A tryptophan on one of the target's helices is the landmark of this site, its broad indole ring offering both a surface to pack against and a hydrogen-bond donor. The target is an OmpR/PhoB-type domain-containing protein from Sphingomonadales, and the binder is a helical minibinder of 65 residues.

Target: MNAGATALGVPAATVQLHVADLTLDLIFRRASRAGRRVLLHPREWDVLVYFAWNRNRPITAAELRRHVWEQDHDPKTNSVAVHISRLRDAVDRDFDQPLIHTIRRGSRLNFYLFTDQPQVLEAWGNA

Starting binder: DENEAEARESVKKLRKYKRQLRKLEKEGKDSPETREAKRNLRKLIKAYKLLLRYSPGGYAKVIDQ

In silico complex, binder last:
Amino acid sequence: MNAGATALGVPAATVQLHVADLTLDLIFRRASRAGRRVLLHPREWDVLVYFAWNRNRPITAAELRRHVWEQDHDPKTNSVAVHISRLRDAVDRDFDQPLIHTIRRGSRLNFYLFTDQPQVLEAWGNA
Amino acid sequence: DENEAEARESVKKLRKYKRQLRKLEKEGKDSPETREAKRNLRKLIKAYKLLLRYSPGGYAKVIDQ
Repeated sequence: MNAGATALGVPAATVQLHVADLTLDLIFRRASRAGRRVLLHPREWDVLVYFAWNRNRPITAAELRRHVWEQDHDPKTNSVAVHISRLRDAVDRDFDQPLIHTIRRGSRLNFYLFTDQPQVLEAWGNA
Repeated sequence: DENEAEARESVKKLRKYKRQLRKLEKEGKDSPETREAKRNLRKLIKAYKLLLRYSPGGYAKVIDQ
């Protein structure tokens, strides 16, 4: 007696998120974009999962520190920017349409956007 | 809305798998089949906790309790 074709009615261990052509496999912590593997370090993986859940809206560096790094204090270094740079390089570099956007206010960082929608980028991209 | 609905469904699955794992740990025979089922349940539970940690609606705090 199999529900989901696994032992004792326990389904196959598959948990996935999908955003546009990006697939995140939560069992294996594996990402692919348009069917091609995206190689990520553990911290970049966590940021990407957070982005997927919180797509189409501004996400500040402080928000990322709070929820992904679990830091409520002002850190001595800005490691968020380093991790975003690595994540963008892994996720967007080889693809025509970037999903990860860095939005500045003047010369300083304002927030990040994770979106495949041009209208979202138009709405927030000049903030 | 669609993400919130997915989060609610994921909470239901997490609770179901936790209950199944507890039942197997308490009452299950020691067999290759029960060991495989427990391994899969632990993987599913871990994955759903990670999924929900970052979800909208504050479910991350409920899961850690």

That tryptophan is W53. At the start, the binder's first helix lies against it, while the second runs from the target's N-terminal loop (L8 to V15), past L17, L26 and I27, to the helix carrying V49, Y50 and W53. Each step makes one mutation in the parent, meaning the best design so far. All structures and binding effects here are computed, not measured.

## Step 1: R15K

Incorporating R15K is not predicted to alter affinity. Neither arginine nor lysine at this position in the binder's first helix makes a steady contact with the target, and the positive charge is preserved, so the interface has little to respond to. The parent stays.

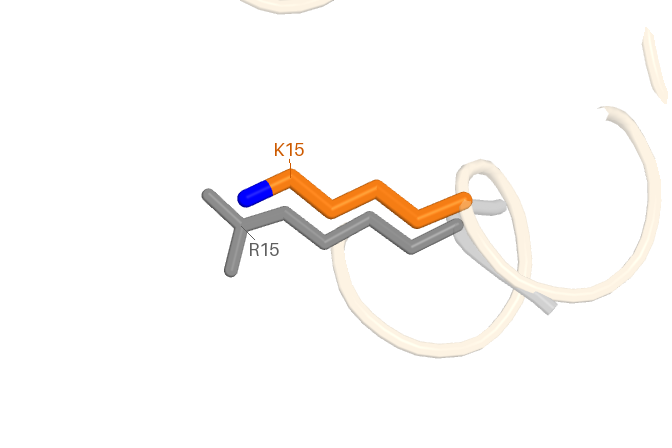
R15K has no target residue near enough to draw; in the close-ups, the old side chain is gray, the new one orange and target residues blue. Dashes in these pictures mark polar contacts in a single prediction; the discussion ignores those that don't recur across predictions.

## Step 2: E36I

Judged against the parent, the E36I variant's predicted hold on the target is neither firmer nor looser. In the second helix, the glutamate only grazes target A7, whereas isoleucine packs against it. Binder N40 also gains hydrogen bonds to the backbone of target A5 and P11. These additions bring no evident benefit, and E36 remains.

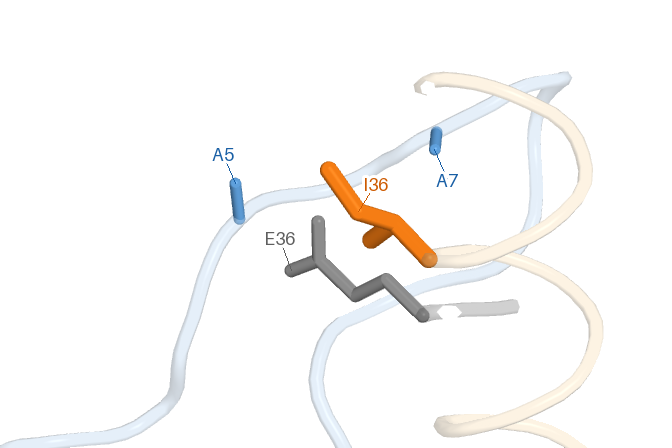
E36I beside target A5 and A7.

## Step 3: A47E

It would seem that A47E leaves predicted affinity far lower. The alanine, in the second helix, nestles against target V15, L26 and I27. With glutamate, the binder cannot be placed reliably, so there are no new contacts to read. A longer, charged side chain is probably a poor match for this close, nonpolar spot. The alanine stays.

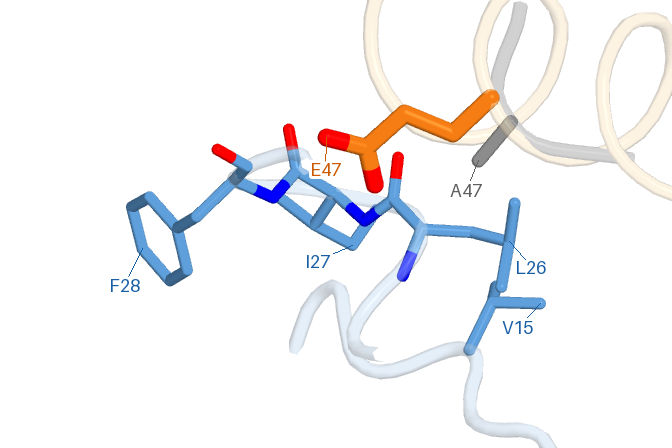
A47E, with the variant overlaid on the parent's pose, near target V15, L26, I27 and F28.

## Step 4: R53Q

Were the binder to take on R53Q, the expected result would be essentially no change in binding. Its R53, late in the second helix, forms a salt bridge with target E70, while the neutral glutamine finds no lasting partner. The bridge appears dispensable, as exposed ion pairs often are, but nothing is gained and the parent stands.

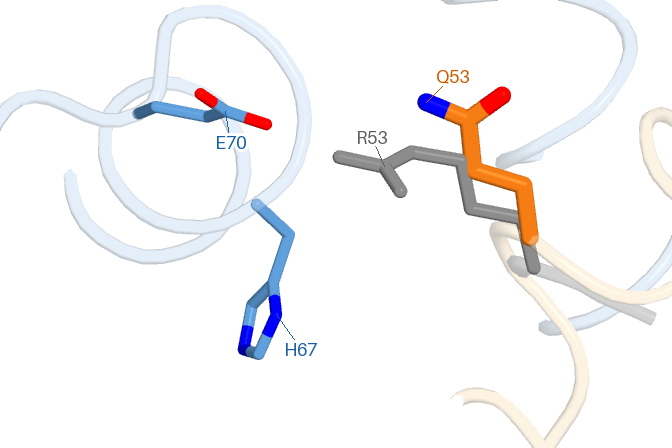
R53Q near target H67 and E70.

## Step 5: R53L

Incorporating R53L should leave affinity about the same, according to the prediction. Leucine gives up the salt bridge to target E70 and rests against target Q71 instead. Charged, polar and nonpolar side chains all fare alike here, which suggests a peripheral position. The arginine is retained.

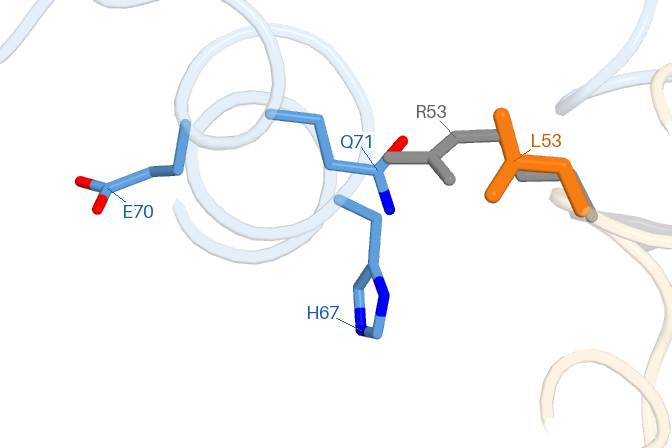
R53L with target H67, E70 and Q71.

## Step 6: A47L

Set against the parent, the A47L variant has a far looser modelled hold. Alanine's fit against target V15, L26 and I27 gives way to a complex with no trustworthy arrangement. Leucine suits those neighbors chemically yet fails as glutamate does, so size is the likelier common problem: there may be room for little more than a methyl group. A47 stays.

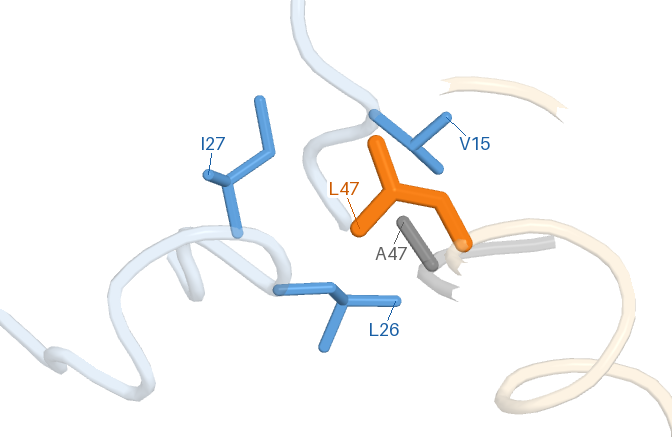
A47L against target V15, L26 and I27.

## Step 7: N3Q

N3Q appears to leave predicted affinity higher. Near the start of the first helix, asparagine packs on target W53 and hydrogen-bonds to target R55. Glutamine keeps the W53 contact and lies against R55 in place of that bond. Its extra methylene may let it span the two more comfortably while remaining polar and uncharged. This variant becomes the parent.

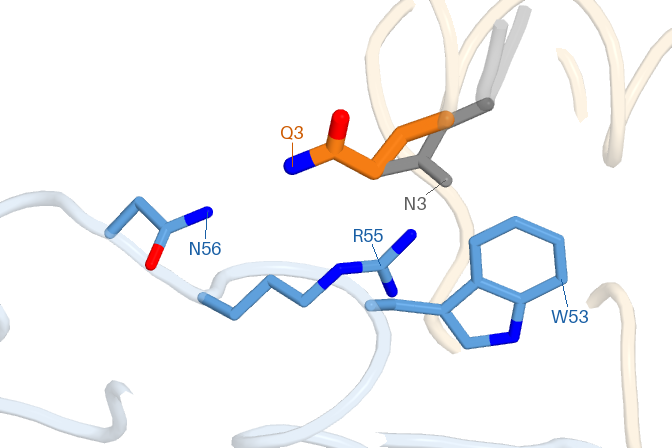
N3Q beside target W53, R55 and N56.

## Step 8: L44H

Were the binder to take on L44H, the predicted result would be a large loss of binding. From the second helix, leucine packs against P11 and A13 in the target's N-terminal loop. Histidine keeps P11 but exchanges A13 for I27. Its flat, polar ring is probably a poor substitute for an aliphatic side chain on this nonpolar stretch. L44 is kept.

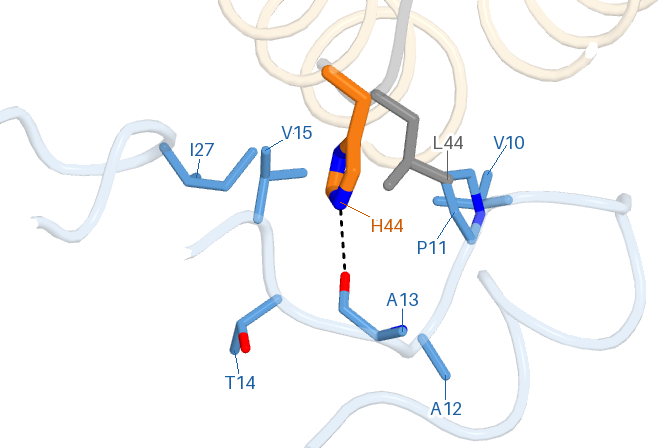
L44H among target residues V10 to V15 and I27.

## Step 9: Q3R

Incorporating Q3R is predicted to reduce affinity. Glutamine touches both W53 and R55 on the target. Arginine still packs on R55 and hydrogen-bonds to its backbone, but it leaves W53. That loss, perhaps together with bringing two positive charges close, may outweigh the new bond. The parent keeps Q3.

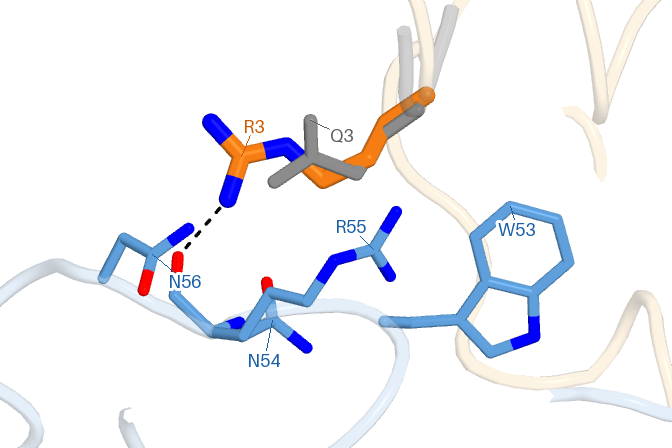
Q3R near target W53, N54, R55 and N56.

## Step 10: Q3F

Compared with the parent, the Q3F variant's computed hold is looser. Phenylalanine contacts target R55 but not W53, and a new contact between binder L50 and target L26 does not compensate. Since this ring is neutral, charge cannot explain both setbacks at position 3; what the two larger side chains share is their departure from the tryptophan. Q3 stays.

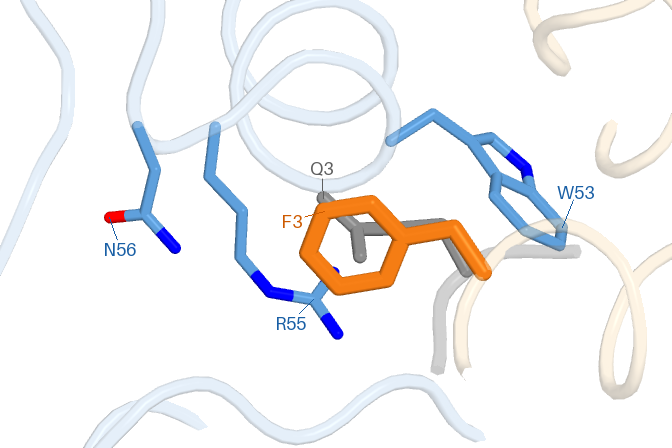
Q3F near target W53, R55 and N56.

## Step 11: Y54M

It would seem that Y54M raises predicted affinity. At the end of the second helix, tyrosine packs on target D46, V49, Y50 and V68. Methionine lets go of V68, keeps the others and adds a hydrogen bond from its backbone to target N54.

Nearby, binder S55 switches from packing on target W53 to hydrogen-bonding with it. Farther off, binder N40 meets target A13, and binder A47 loses target L26 and I27. The slimmer, flexible side chain may let the helix end settle into a better position for hydrogen bonding. Y54M joins N3Q in the parent.

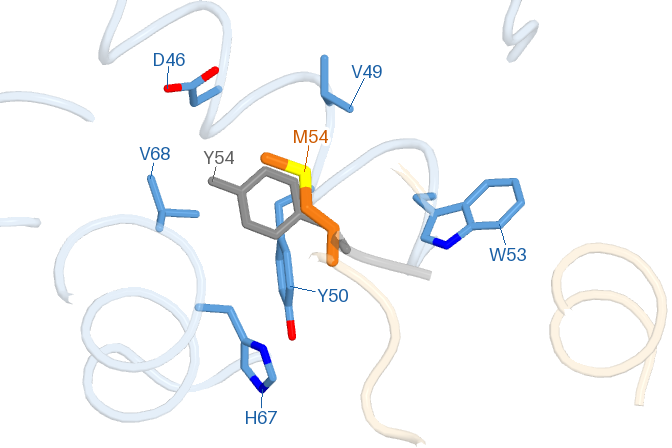
Y54M with target D46, V49, Y50, W53, H67 and V68.

## Step 12: Q20M

With Q20M in the binder, the expected result is no real change in binding. The glutamine in the first helix just brushes target G9 and V10, while methionine packs on V10. Binder E33 gains target G4 and binder E36 gains target N2 and A5, but binder A37 loses target L8. Contacts along this loop seem to shuffle without net benefit, and Q20 remains.

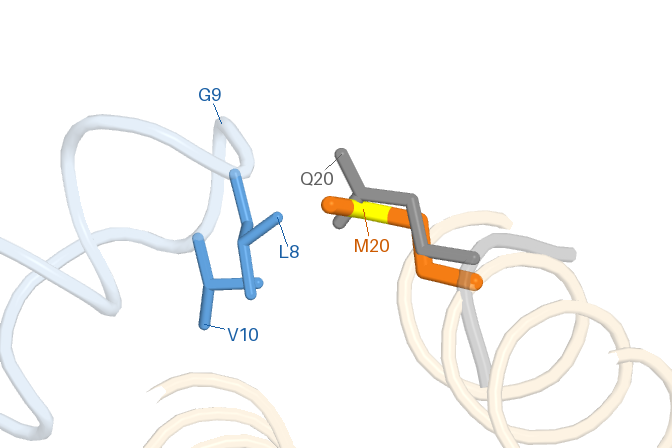
Q20M beside target L8, G9 and V10.

## Step 13: L51Y

Incorporating L51Y is predicted to cut affinity sharply. This leucine in the second helix sits among target L17, L26 and W53, and its backbone hydrogen-bonds to W53. Tyrosine keeps all of that and reaches target V49 too.

The cost may lie elsewhere: the hydrogen bonds from binder M54 to target N54 and from binder S55 to target W53 disappear. Binder A7 and S55 now pack on W53, and binder A47 shifts from target V15 to L26. The larger ring plausibly props the helix out of place. L51 stays.

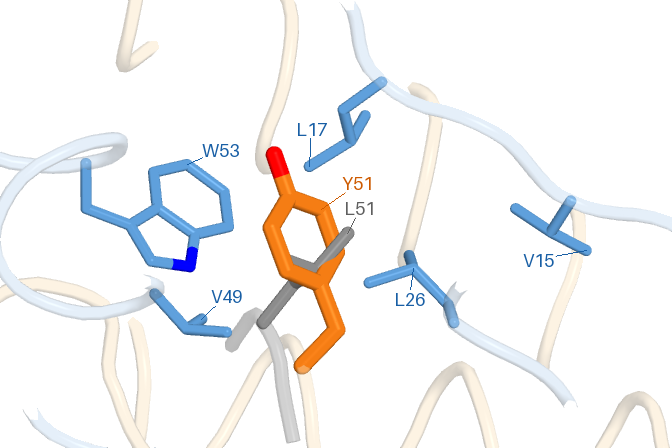
L51Y among target V15, L17, L26, V49 and W53.

## Step 14: L51D

Judged against the parent, the L51D variant's predicted hold is far looser. Aspartate keeps the backbone bond to target W53 and touches L26 and V49, but loses the packing on L17 and W53. Binder S55 again gives up its hydrogen bond to W53, and new packing by binder A47, S55 and P56 does not rescue the design. A short, charged side chain probably underfills this hydrophobic pocket and is costly to bury. The leucine is retained.

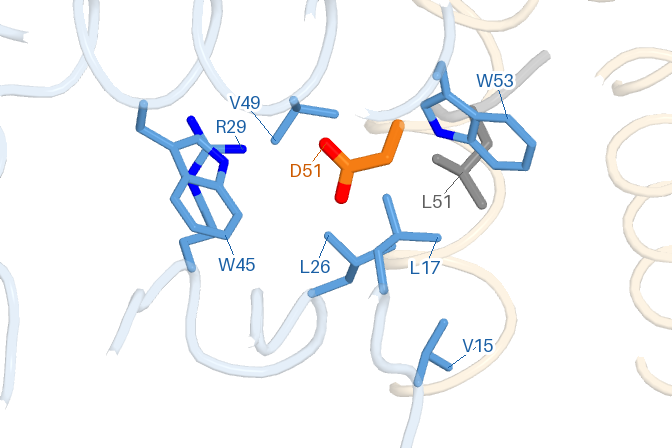
L51D with target V15, L17, L26, R29, W45, V49 and W53.

## Step 15: G58P

G58P seems to leave computed affinity where it was. The position lies in the loop after the binder's second helix, and neither residue steadily touches the target. Proline restricts the backbone far more than glycine, but any stiffening goes unrewarded, so the parent is unchanged.

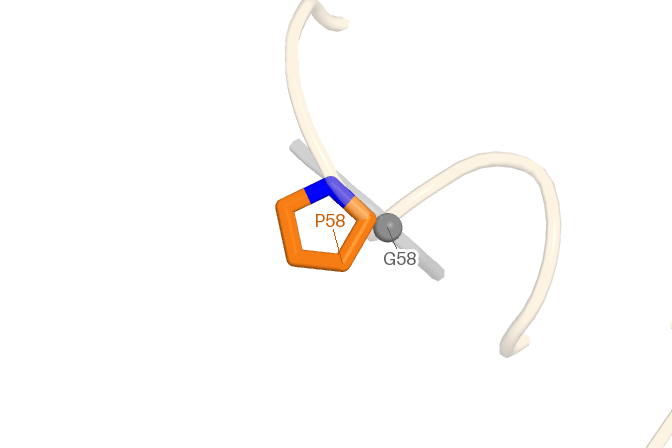
G58P, with no target residue close enough to draw.

## Step 16: A37I

Were the binder to adopt A37I, predicted binding would stay about the same. Alanine in the second helix packs on target A7, L8 and V10, whereas isoleucine holds no steady contact. Binder Y17, L41 and L51 also lose target P11, V10 and L17, respectively. The contacts do not explain why these losses cost so little. A37 remains.

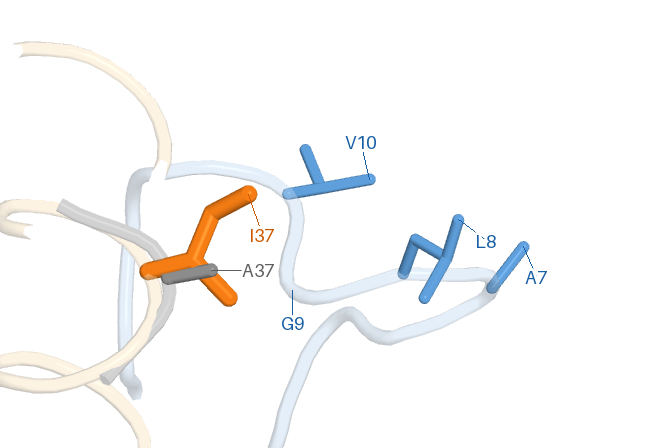
A37I near target A7, L8, G9 and V10.

## Step 17: S10F

Incorporating S10F is expected to reduce affinity greatly. The serine in the first helix scarcely reaches target W53. Phenylalanine packs on it, and binder Q3 gains a hydrogen bond to its backbone. However, binder L51 loses its packing on W53, binder E2 its salt bridge to target R55, and binder A37 its contact with target L8. The new ring seems to compete with L51 for the tryptophan. S10 stays.

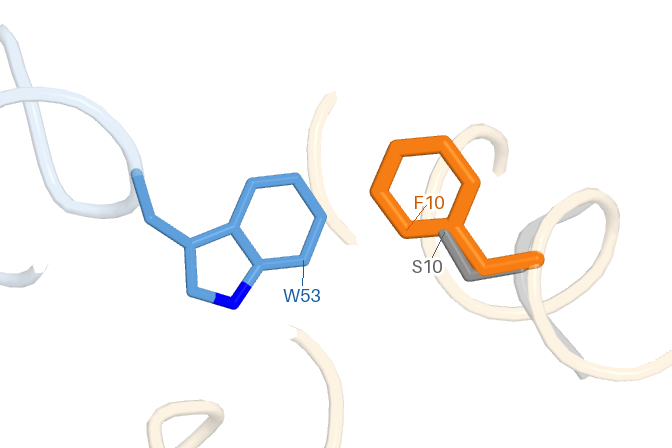
S10F beside target W53.

## The resulting design

The best design carries N3Q and Y54M. It is predicted to bind far better than the starting binder, with a confidently modelled interface.

Final binder: DEQEAEARESVKKLRKYKRQLRKLEKEGKDSPETREAKRNLRKLIKAYKLLLRMSPGGYAKVIDQ

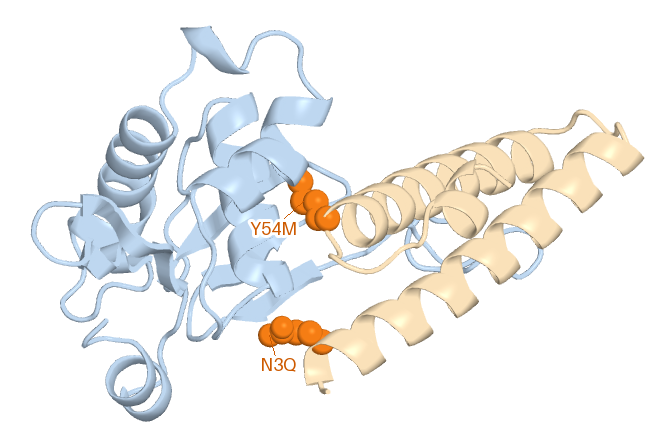
The final complex, with the target pale blue, the binder pale orange and side chains that differ from the start as orange spheres.

The predictions favor a binder organized around target W53 and the nonpolar surface beside it. Binder position 51 does best with leucine, packed among target L17, L26 and W53, and tolerates neither tyrosine nor aspartate. Position 47 needs to stay small against target V15, and position 44 prefers leucine to histidine against the loop at target A13. At position 54, flexible methionine beats tyrosine on target D46, V49 and Y50, accompanied by hydrogen bonds to target N54 and W53.

On the first helix, glutamine is the best residue tried at position 3. In the final model it hydrogen-bonds to the backbone of target R55 rather than packing on W53, so the exact source of its advantage is uncertain. Binder E2 and E6 form salt bridges with R55, though neither is tested by mutation.

Binder positions 15, 20, 36, 37, 53 and 58 accept the mutations tried without predicted gain, even where they add contacts. What the predictions argue against is extra bulk at positions 3, 10, 47 and 51, and polar or charged side chains at 44, 47 and 51.